Q: What surface of the target does this binder cover?

A: The target is a DUF2190 family protein from Propionibacteriales. The binder, a 63-residue miniprotein, lays two helices across strands and loops where a hydrophobic patch is bordered by charged side chains. Every structure and binding outcome here is computed, not measured.

Q: Here is the target sequence: MAKNQVFAPSKTRSLPVPDGTVSGDPVIVGTIVGVALTDKGDGGNDAANATVAIDGAWDLAIGTATALAVGDKVFIVTSTRALTTTDNTGANPVFGKILEAKGTTAGEVHPVEIVQV

And the starting binder: LTVQEKLEQVNQQIRQLVDQLDDVRETPKGTKGGKKDNAPKKEPAIQTTIQQLLARYRQIRAE

Computed backbone of the complex, before any changes:
Amino acid sequence: MAKNQVFAPSKTRSLPVPDGTVSGDPVIVGTIVGVALTDKGDGGNDAANATVAIDGAWDLAIGTATALAVGDKVFIVTSTRALTTTDNTGANPVFGKILEAKGTTAGEVHPVEIVQV
Amino acid sequence: LTVQEKLEQVNQQIRQLVDQLDDVRETPKGTKGGKKDNAPKKEPAIQTTIQQLLARYRQIRAE
């Protein structure tokens, strides 16, 4: 179970993840967004995979200094997996919805509910 | 109900409210149940309820 879990997922997938992925990291694989429940290699029979929760809510750092209201979209930068507040003209997929208001400090940790599009 | 079952119920309620918030935000004028003249009233109430349920979720989990 990832340390940042807010409430339990009902769905998980074994998905290939980048090197260095550890339990609790946001991930994106194609269009599937999620949170790694395991480190890379601990997610089943394939050393490339982690077990990824594809729903649930997770305490995640949002790296921008922009405020968010409850229910605002949170986006993921696919190359870095950093969570951000802008879709960057469609380049950043929706990752989820924030469940708690964010202030204007970069890196604030807030519960984010995963939303698949 | 067990602790796990209570947590799952609160989780489902939060998911439903997030979906309702999406409906309120994305519904322009004239839609059923999500009229634009209701959107400013419902959004803060939905947001507040989500915060209350999240606080309850955290309390149940800590116990």

Each round alters the best binder so far, the reference. Binder V18, in helix 1, rests on target K97, while binder Y57, in helix 2, has no stable contact. Does V18L+Y57L push predicted affinity up or down?

A: Up, making this the reference. L18 reaches target L99 and E113 as well as K97, and L57 meets target F7. Broader hydrophobic contact probably helps, though neither substitution is tested alone.

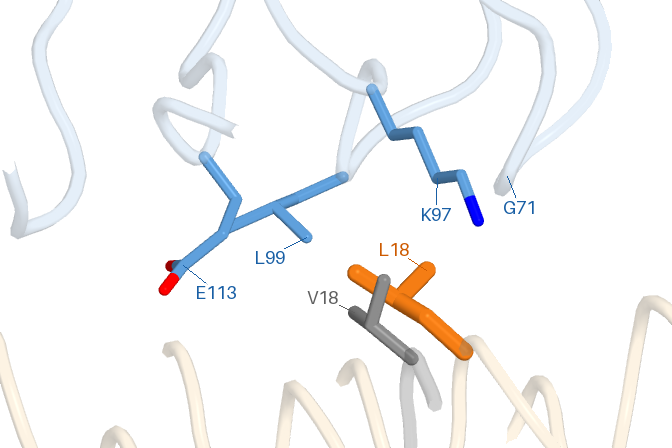
V18L beside target K97, L99 and E113, with the old side chain gray, the new one orange and target residues blue. In every panel, a dashed line is a polar contact in that particular model; the description keeps to bonds found in a majority of the models.

Q: Binder N11 hydrogen-bonds to target E113, and binder R61 lies against target Q5 and V6, bonding to the Q5 backbone. What does N11D+R61Q do to binding?

A: It strengthens predicted binding, and both substitutions carry forward. D11 puts a negative charge near target E113, also negative, and Q61 only grazes target Q5, V6 and F7. These contacts don't explain the gain.

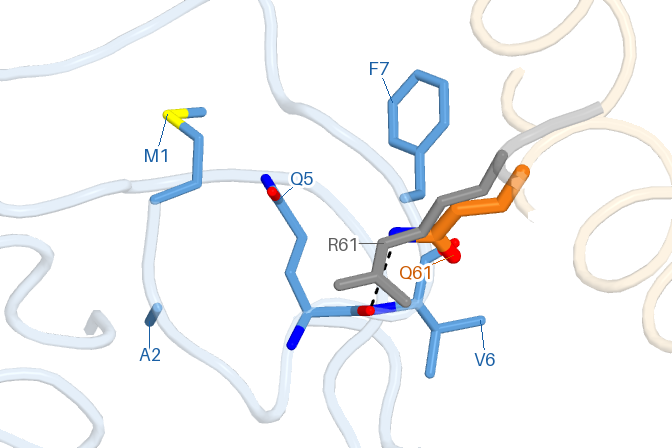
R61Q with target Q5, V6 and F7.

Q: Binder D11 sits near target E113, and binder Q47 touches target V70 and bonds to its backbone. Good or bad for binding: D11L+Q47H?

A: Bad, by prediction, so the reference stands. L11 contacts target G56 and E113, while H47 stays on target V70 without the hydrogen bond. Removing an apparent repulsion is not enough here, and the cause of the loss is unclear.

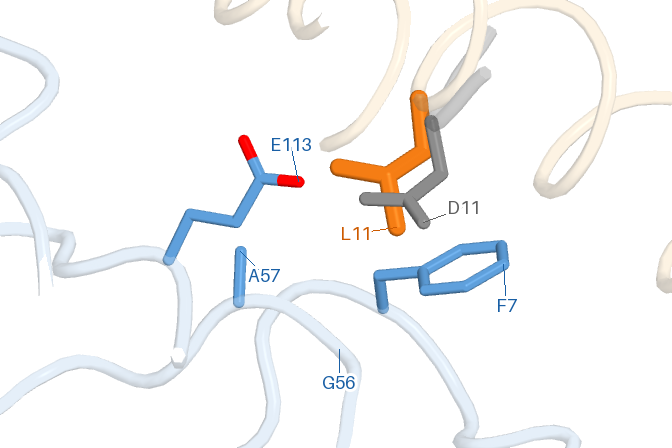
D11L near target G56 and E113.

Q: Binder E8 touches target S10, binder R15 forms a salt bridge with target E113, and binder L18 and I50 both cover target L99. Does E8L+R15E+L18V+I50H favour binding or disfavour it?

A: It strongly disfavours predicted binding and is discarded. No reliable bound arrangement emerges, so new contacts are unknown. Plausibly E15 repels target E113, while the smaller V18 and polar H50 cover the hydrophobic patch poorly.

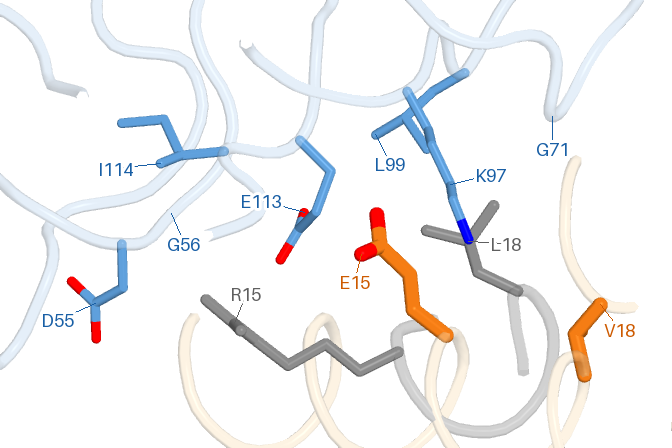
L18V and R15E laid onto the earlier design's pose, with target K97, L99 and E113.

Q: Binder L54 sits on target L99 and P111, and binder L57 on target F7. What happens to binding in the L54Y+L57F variant?

A: It is predicted to go down, so both leucines stay. Y54 keeps its partners and adds a hydrogen bond to target D59, while F57 shifts to target V6. Binder R25 loses its bond to the target V70 backbone. The bulky rings may disturb how the helices sit.

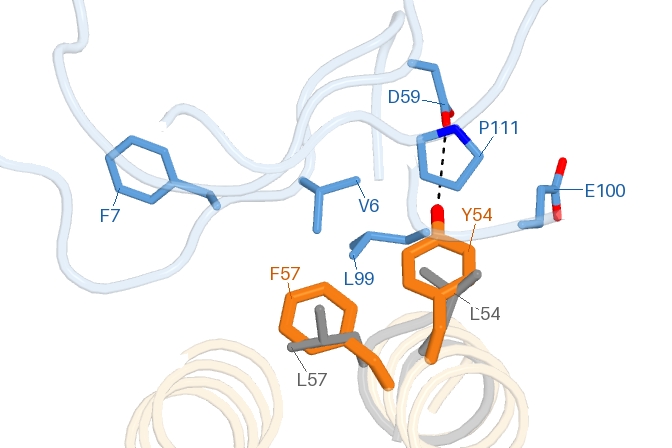
L54Y+L57F with target V6, F7, D59, L99 and P111.

Q: Binder D11 neighbours target E113 and binder Q51 touches target V70. Binder Q61 makes only glancing contact, and A39 nothing lasting. Suppose D11Q+A39L+Q51H+Q61R goes in: what happens to binding?

A: Predicted binding decreases sharply, and nothing is kept. Q11 meets target F7, R61 bonds to the target V6 backbone, and L39 and H51 have no steady partner. Changing both positions from the favourable second round may contribute.

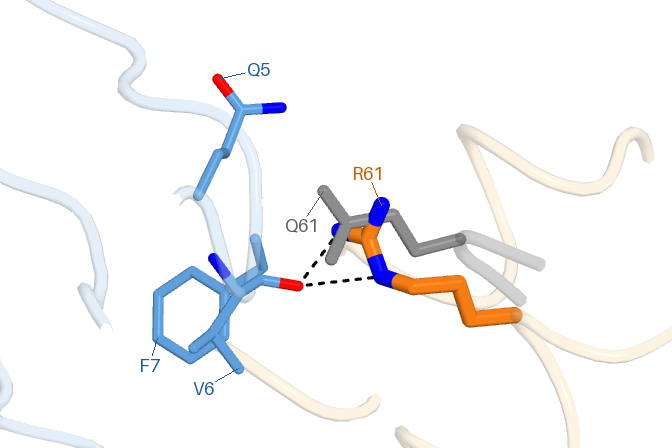
Q61R beside target Q5, V6 and F7.

Q: Binder Q4 brushes target A8, P9 and S10, binder L57 rests on target F7, and binder P28 and P40 make no regular contact. Would Q4M+P28I+P40E+L57M move affinity up or down?

A: Up, in the prediction, giving a new reference. M4 settles against target P9, and M57 retains target F7. The added contact may help, as may removing prolines, which tend to disrupt helices.

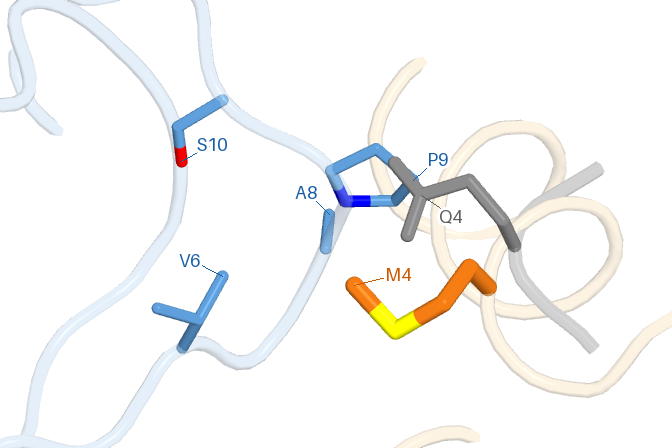
Q4M with target A8, P9 and S10.

Q: Binder I14 contacts target L99, and binder Q47 still bonds to the target V70 backbone. What does I14L+Q47N do to binding?

A: It weakens modelled binding, so the reference holds. L14 still touches target L99, and N47 touches target V70 without the bond. Leucine's different branching may fit less well, but the pair leaves the cause unresolved.

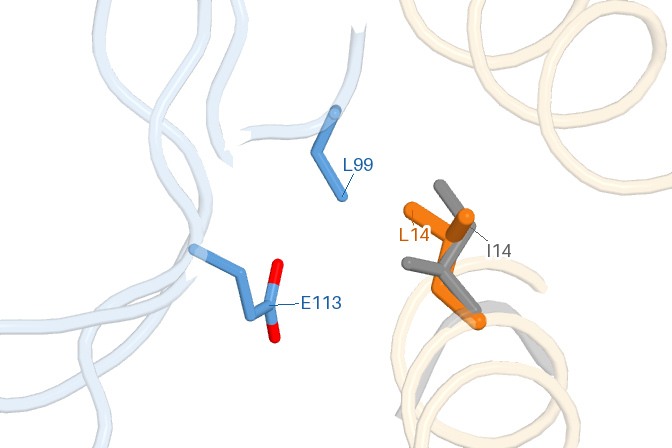
I14L next to target L99 and E113.

Q: Binder Q47 and Q51 both lie against target V70, whereas binder T2 and L17 have no consistent target partner. Is T2S+L17A+Q47V+Q51K good or bad for binding?

A: Good, as computed, and all four join the reference. V47 sits on target V70, which K51 only skims. A small hydrophobic side chain may suit that spot, and the backbone hydrogen bond from position 47 appears dispensable.

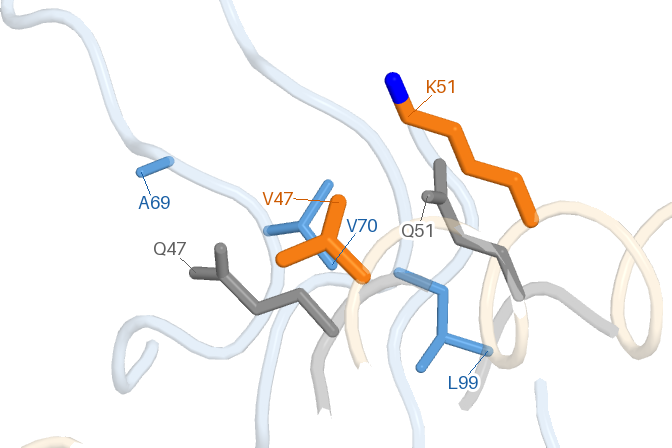
Q47V and Q51K with target A69, V70 and L99.

Q: Binder E8 now touches target K11, and binder D22 pairs with target K97. Binder V47 covers target V70, and binder L54 covers target L99 and P111. Does E8M+D22E+V47Y+L54S favour binding or disfavour it?

A: The prediction disfavours it heavily, so it is dropped. M8 meets target P9, and E22 and Y47 keep their partners, but S54 loses target P111 and hardly reaches L99. Lost hydrophobic coverage is a likely contributor.

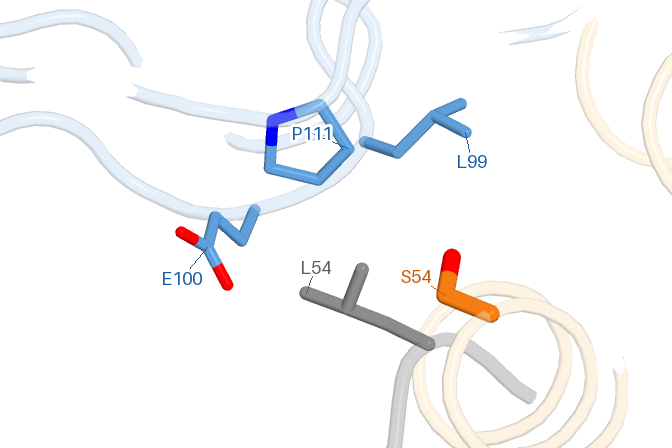
L54S near target L99 and P111.

Q: Binder L18 spans target K97, L99 and E113, and binder L54 spans target L99 and P111. Binder K51 skims target V70, and binder Q16 has no firm contact. What happens in the Q16K+L18Q+K51R+L54I variant?

A: Predicted binding falls a long way, leaving the reference unchanged. Q18 loses target E113, I54 keeps both partners, and K16 and R51 hold nothing steadily. A polar amide against target L99 is probably costly, and isoleucine may fit differently.

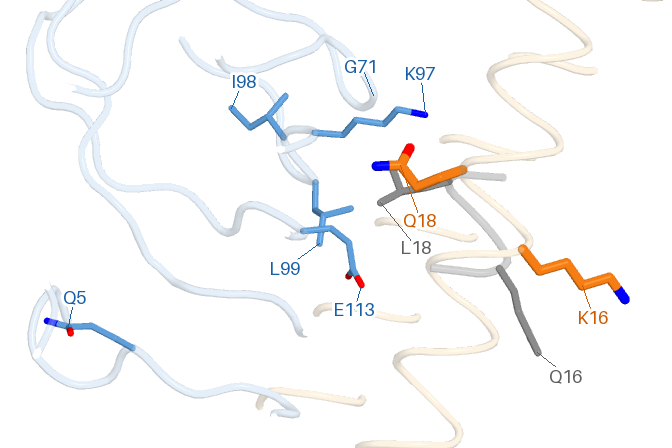
L18Q and Q16K, with target K97, L99 and E113.

Q: Binder D22 pairs with target K97, binder V47 and I50 share target V70, and I50 also meets target L99. Binder Q12 lacks a stable partner. With Q12T+D22E+V47L+I50F, what happens to binding?

A: Computed binding decreases greatly, and the set is rejected. The substituted positions keep the same contacts, but binder R25 loses its salt bridge to target D72. Three larger side chains may crowd this end of the interface.

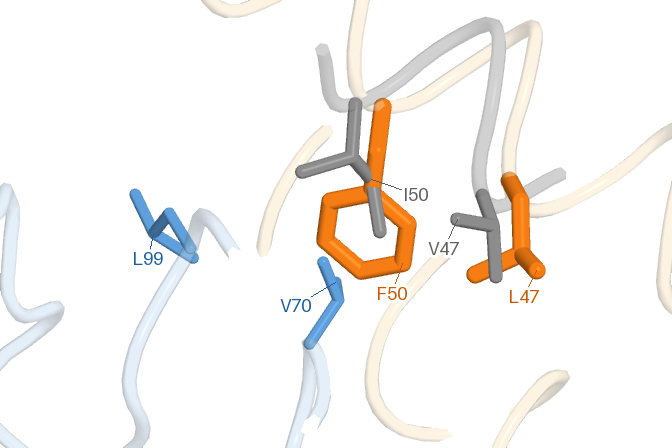
I50F and V47L against target V70 and L99.

Q: Binder D11 lies near the acidic target residues D55 and E113, and binder T31, in the loop, has no lasting contact. Does D11R+T31A push affinity up or down?

A: Far down, by prediction, so D11 and T31 remain. Despite its complementary charge, R11 forms no salt bridge and merely brushes the surface, while A31 gains no partner. The contacts offer no clear explanation.

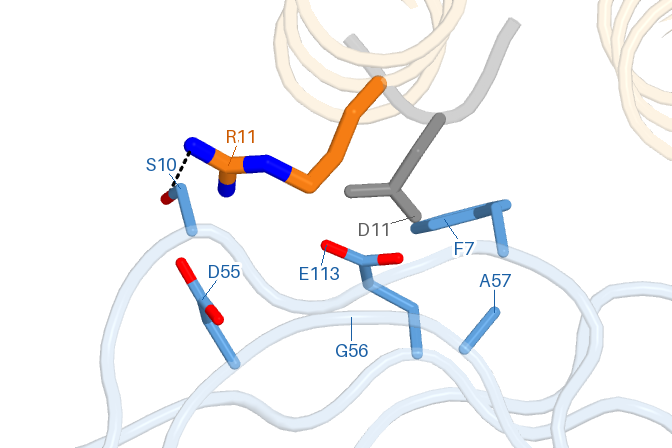
D11R with target F7, D55 and E113.

Q: Binder R15 and R58 form salt bridges with target E113 and D59 respectively, while binder Q12 and D23 have no steady partners. What does Q12S+R15E+D23W+R58K do to binding?

A: It weakens predicted binding and is not kept. E15 faces the like charge of target E113, and K58, S12 and W23 make no stable contact. Losing both salt bridges is the likeliest cause.

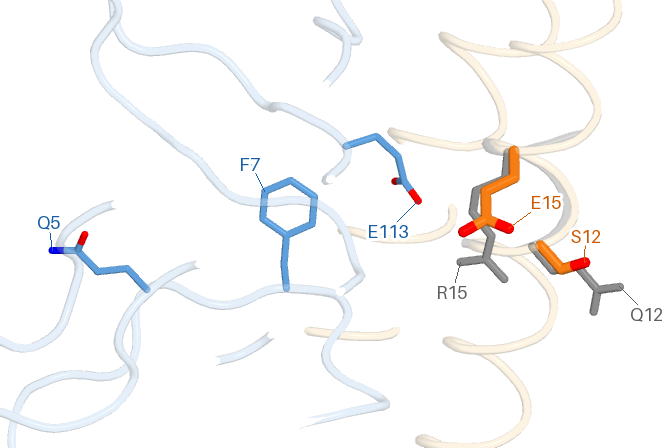
R15E and Q12S, with target F7 and E113.

Q: Binder E8 rests on target K11, while binder V3, K32 and E63 have no regular contact. Good or bad for binding: V3K+E8L+K32S+E63Q?

A: Good, in the prediction, and this becomes the reference. L8 lies against target S10, and the other three remain without partners. The leucine contact or the more positive overall charge could contribute.

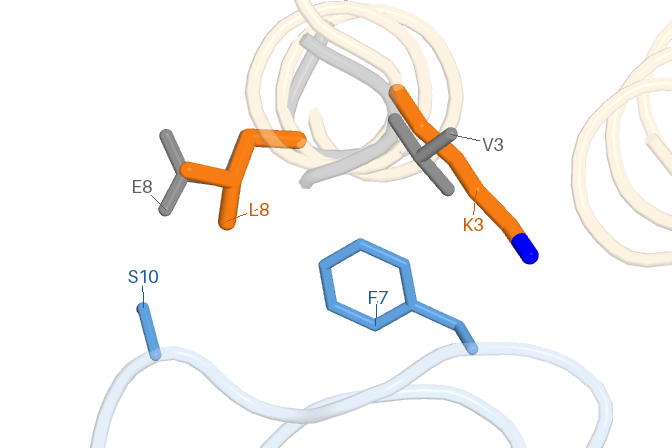
E8L and V3K with target F7 and S10, the old binder laid onto the new pose.

Q: Binder I50 covers target V70 and L99, and binder L54 covers target L99 and P111. Does I50M+L54R favour binding or disfavour it?

A: It disfavours modelled binding, so the reference stays. M50 keeps its partners, and R54 gains a salt bridge to target E100 and a bond to the target L99 backbone. However, R54 leaves target P111, and binder V47 leaves target V70. The new polar bonds apparently don't repay the lost hydrophobic fit.

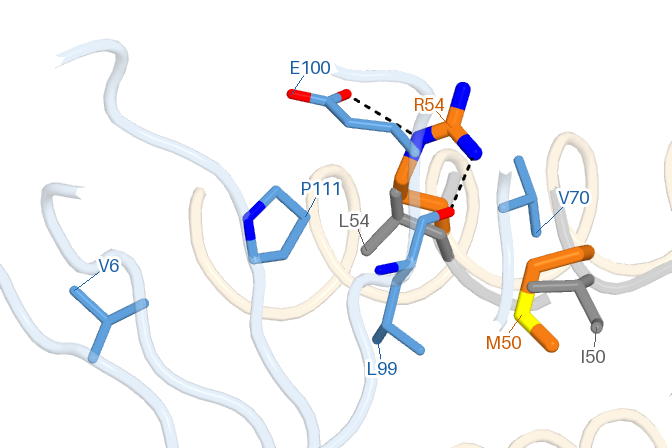
I50M+L54R with target V70, L99, E100 and P111.

Q: Which design comes out best overall?

A: The reference established by V3K+E8L+K32S+E63Q. It is predicted to bind far better than the start, with a confidently modelled interface.

Its sequence is: LSKMEKLLQVDQQIRQALDQLDDVRETIKGTSGGKKDNAEKKEPAIVTTIKQLLARMRQIQAQ

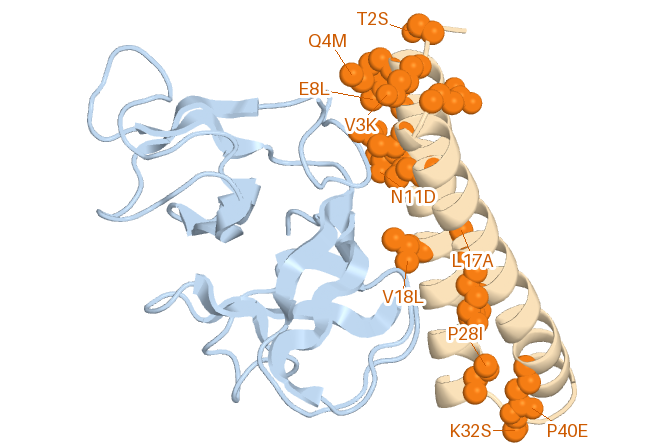
The final complex, with the target pale blue, the binder pale orange and side chains that differ from the start as orange spheres.

Q: What does this target want from a binder?

A: The predictions favour an aliphatic centre: binder I14, L18, I50 and L54 around target L99, with L54 reaching target P111 and binder V47 and I50 on target V70. Around it, binder R15, D22, R25 and R58 form salt bridges with target E113, K97, D72 and D59 respectively. Hydrophobic binder residues M4, L7, L8 and M57 cover the target loop from F7 to S10. Aspartate also seems favoured at binder position 11, despite its acidic neighbours.

Because substitutions come in groups, advice on single positions is inference. Still, the predictions argue against aromatic or polar replacements at binder positions 50 and 54, a smaller or polar residue at 18, lengthening D22, and giving up the salt bridges of R15 and R58. They favour a close hydrophobic fit at the centre over extra polar bonds made at its expense.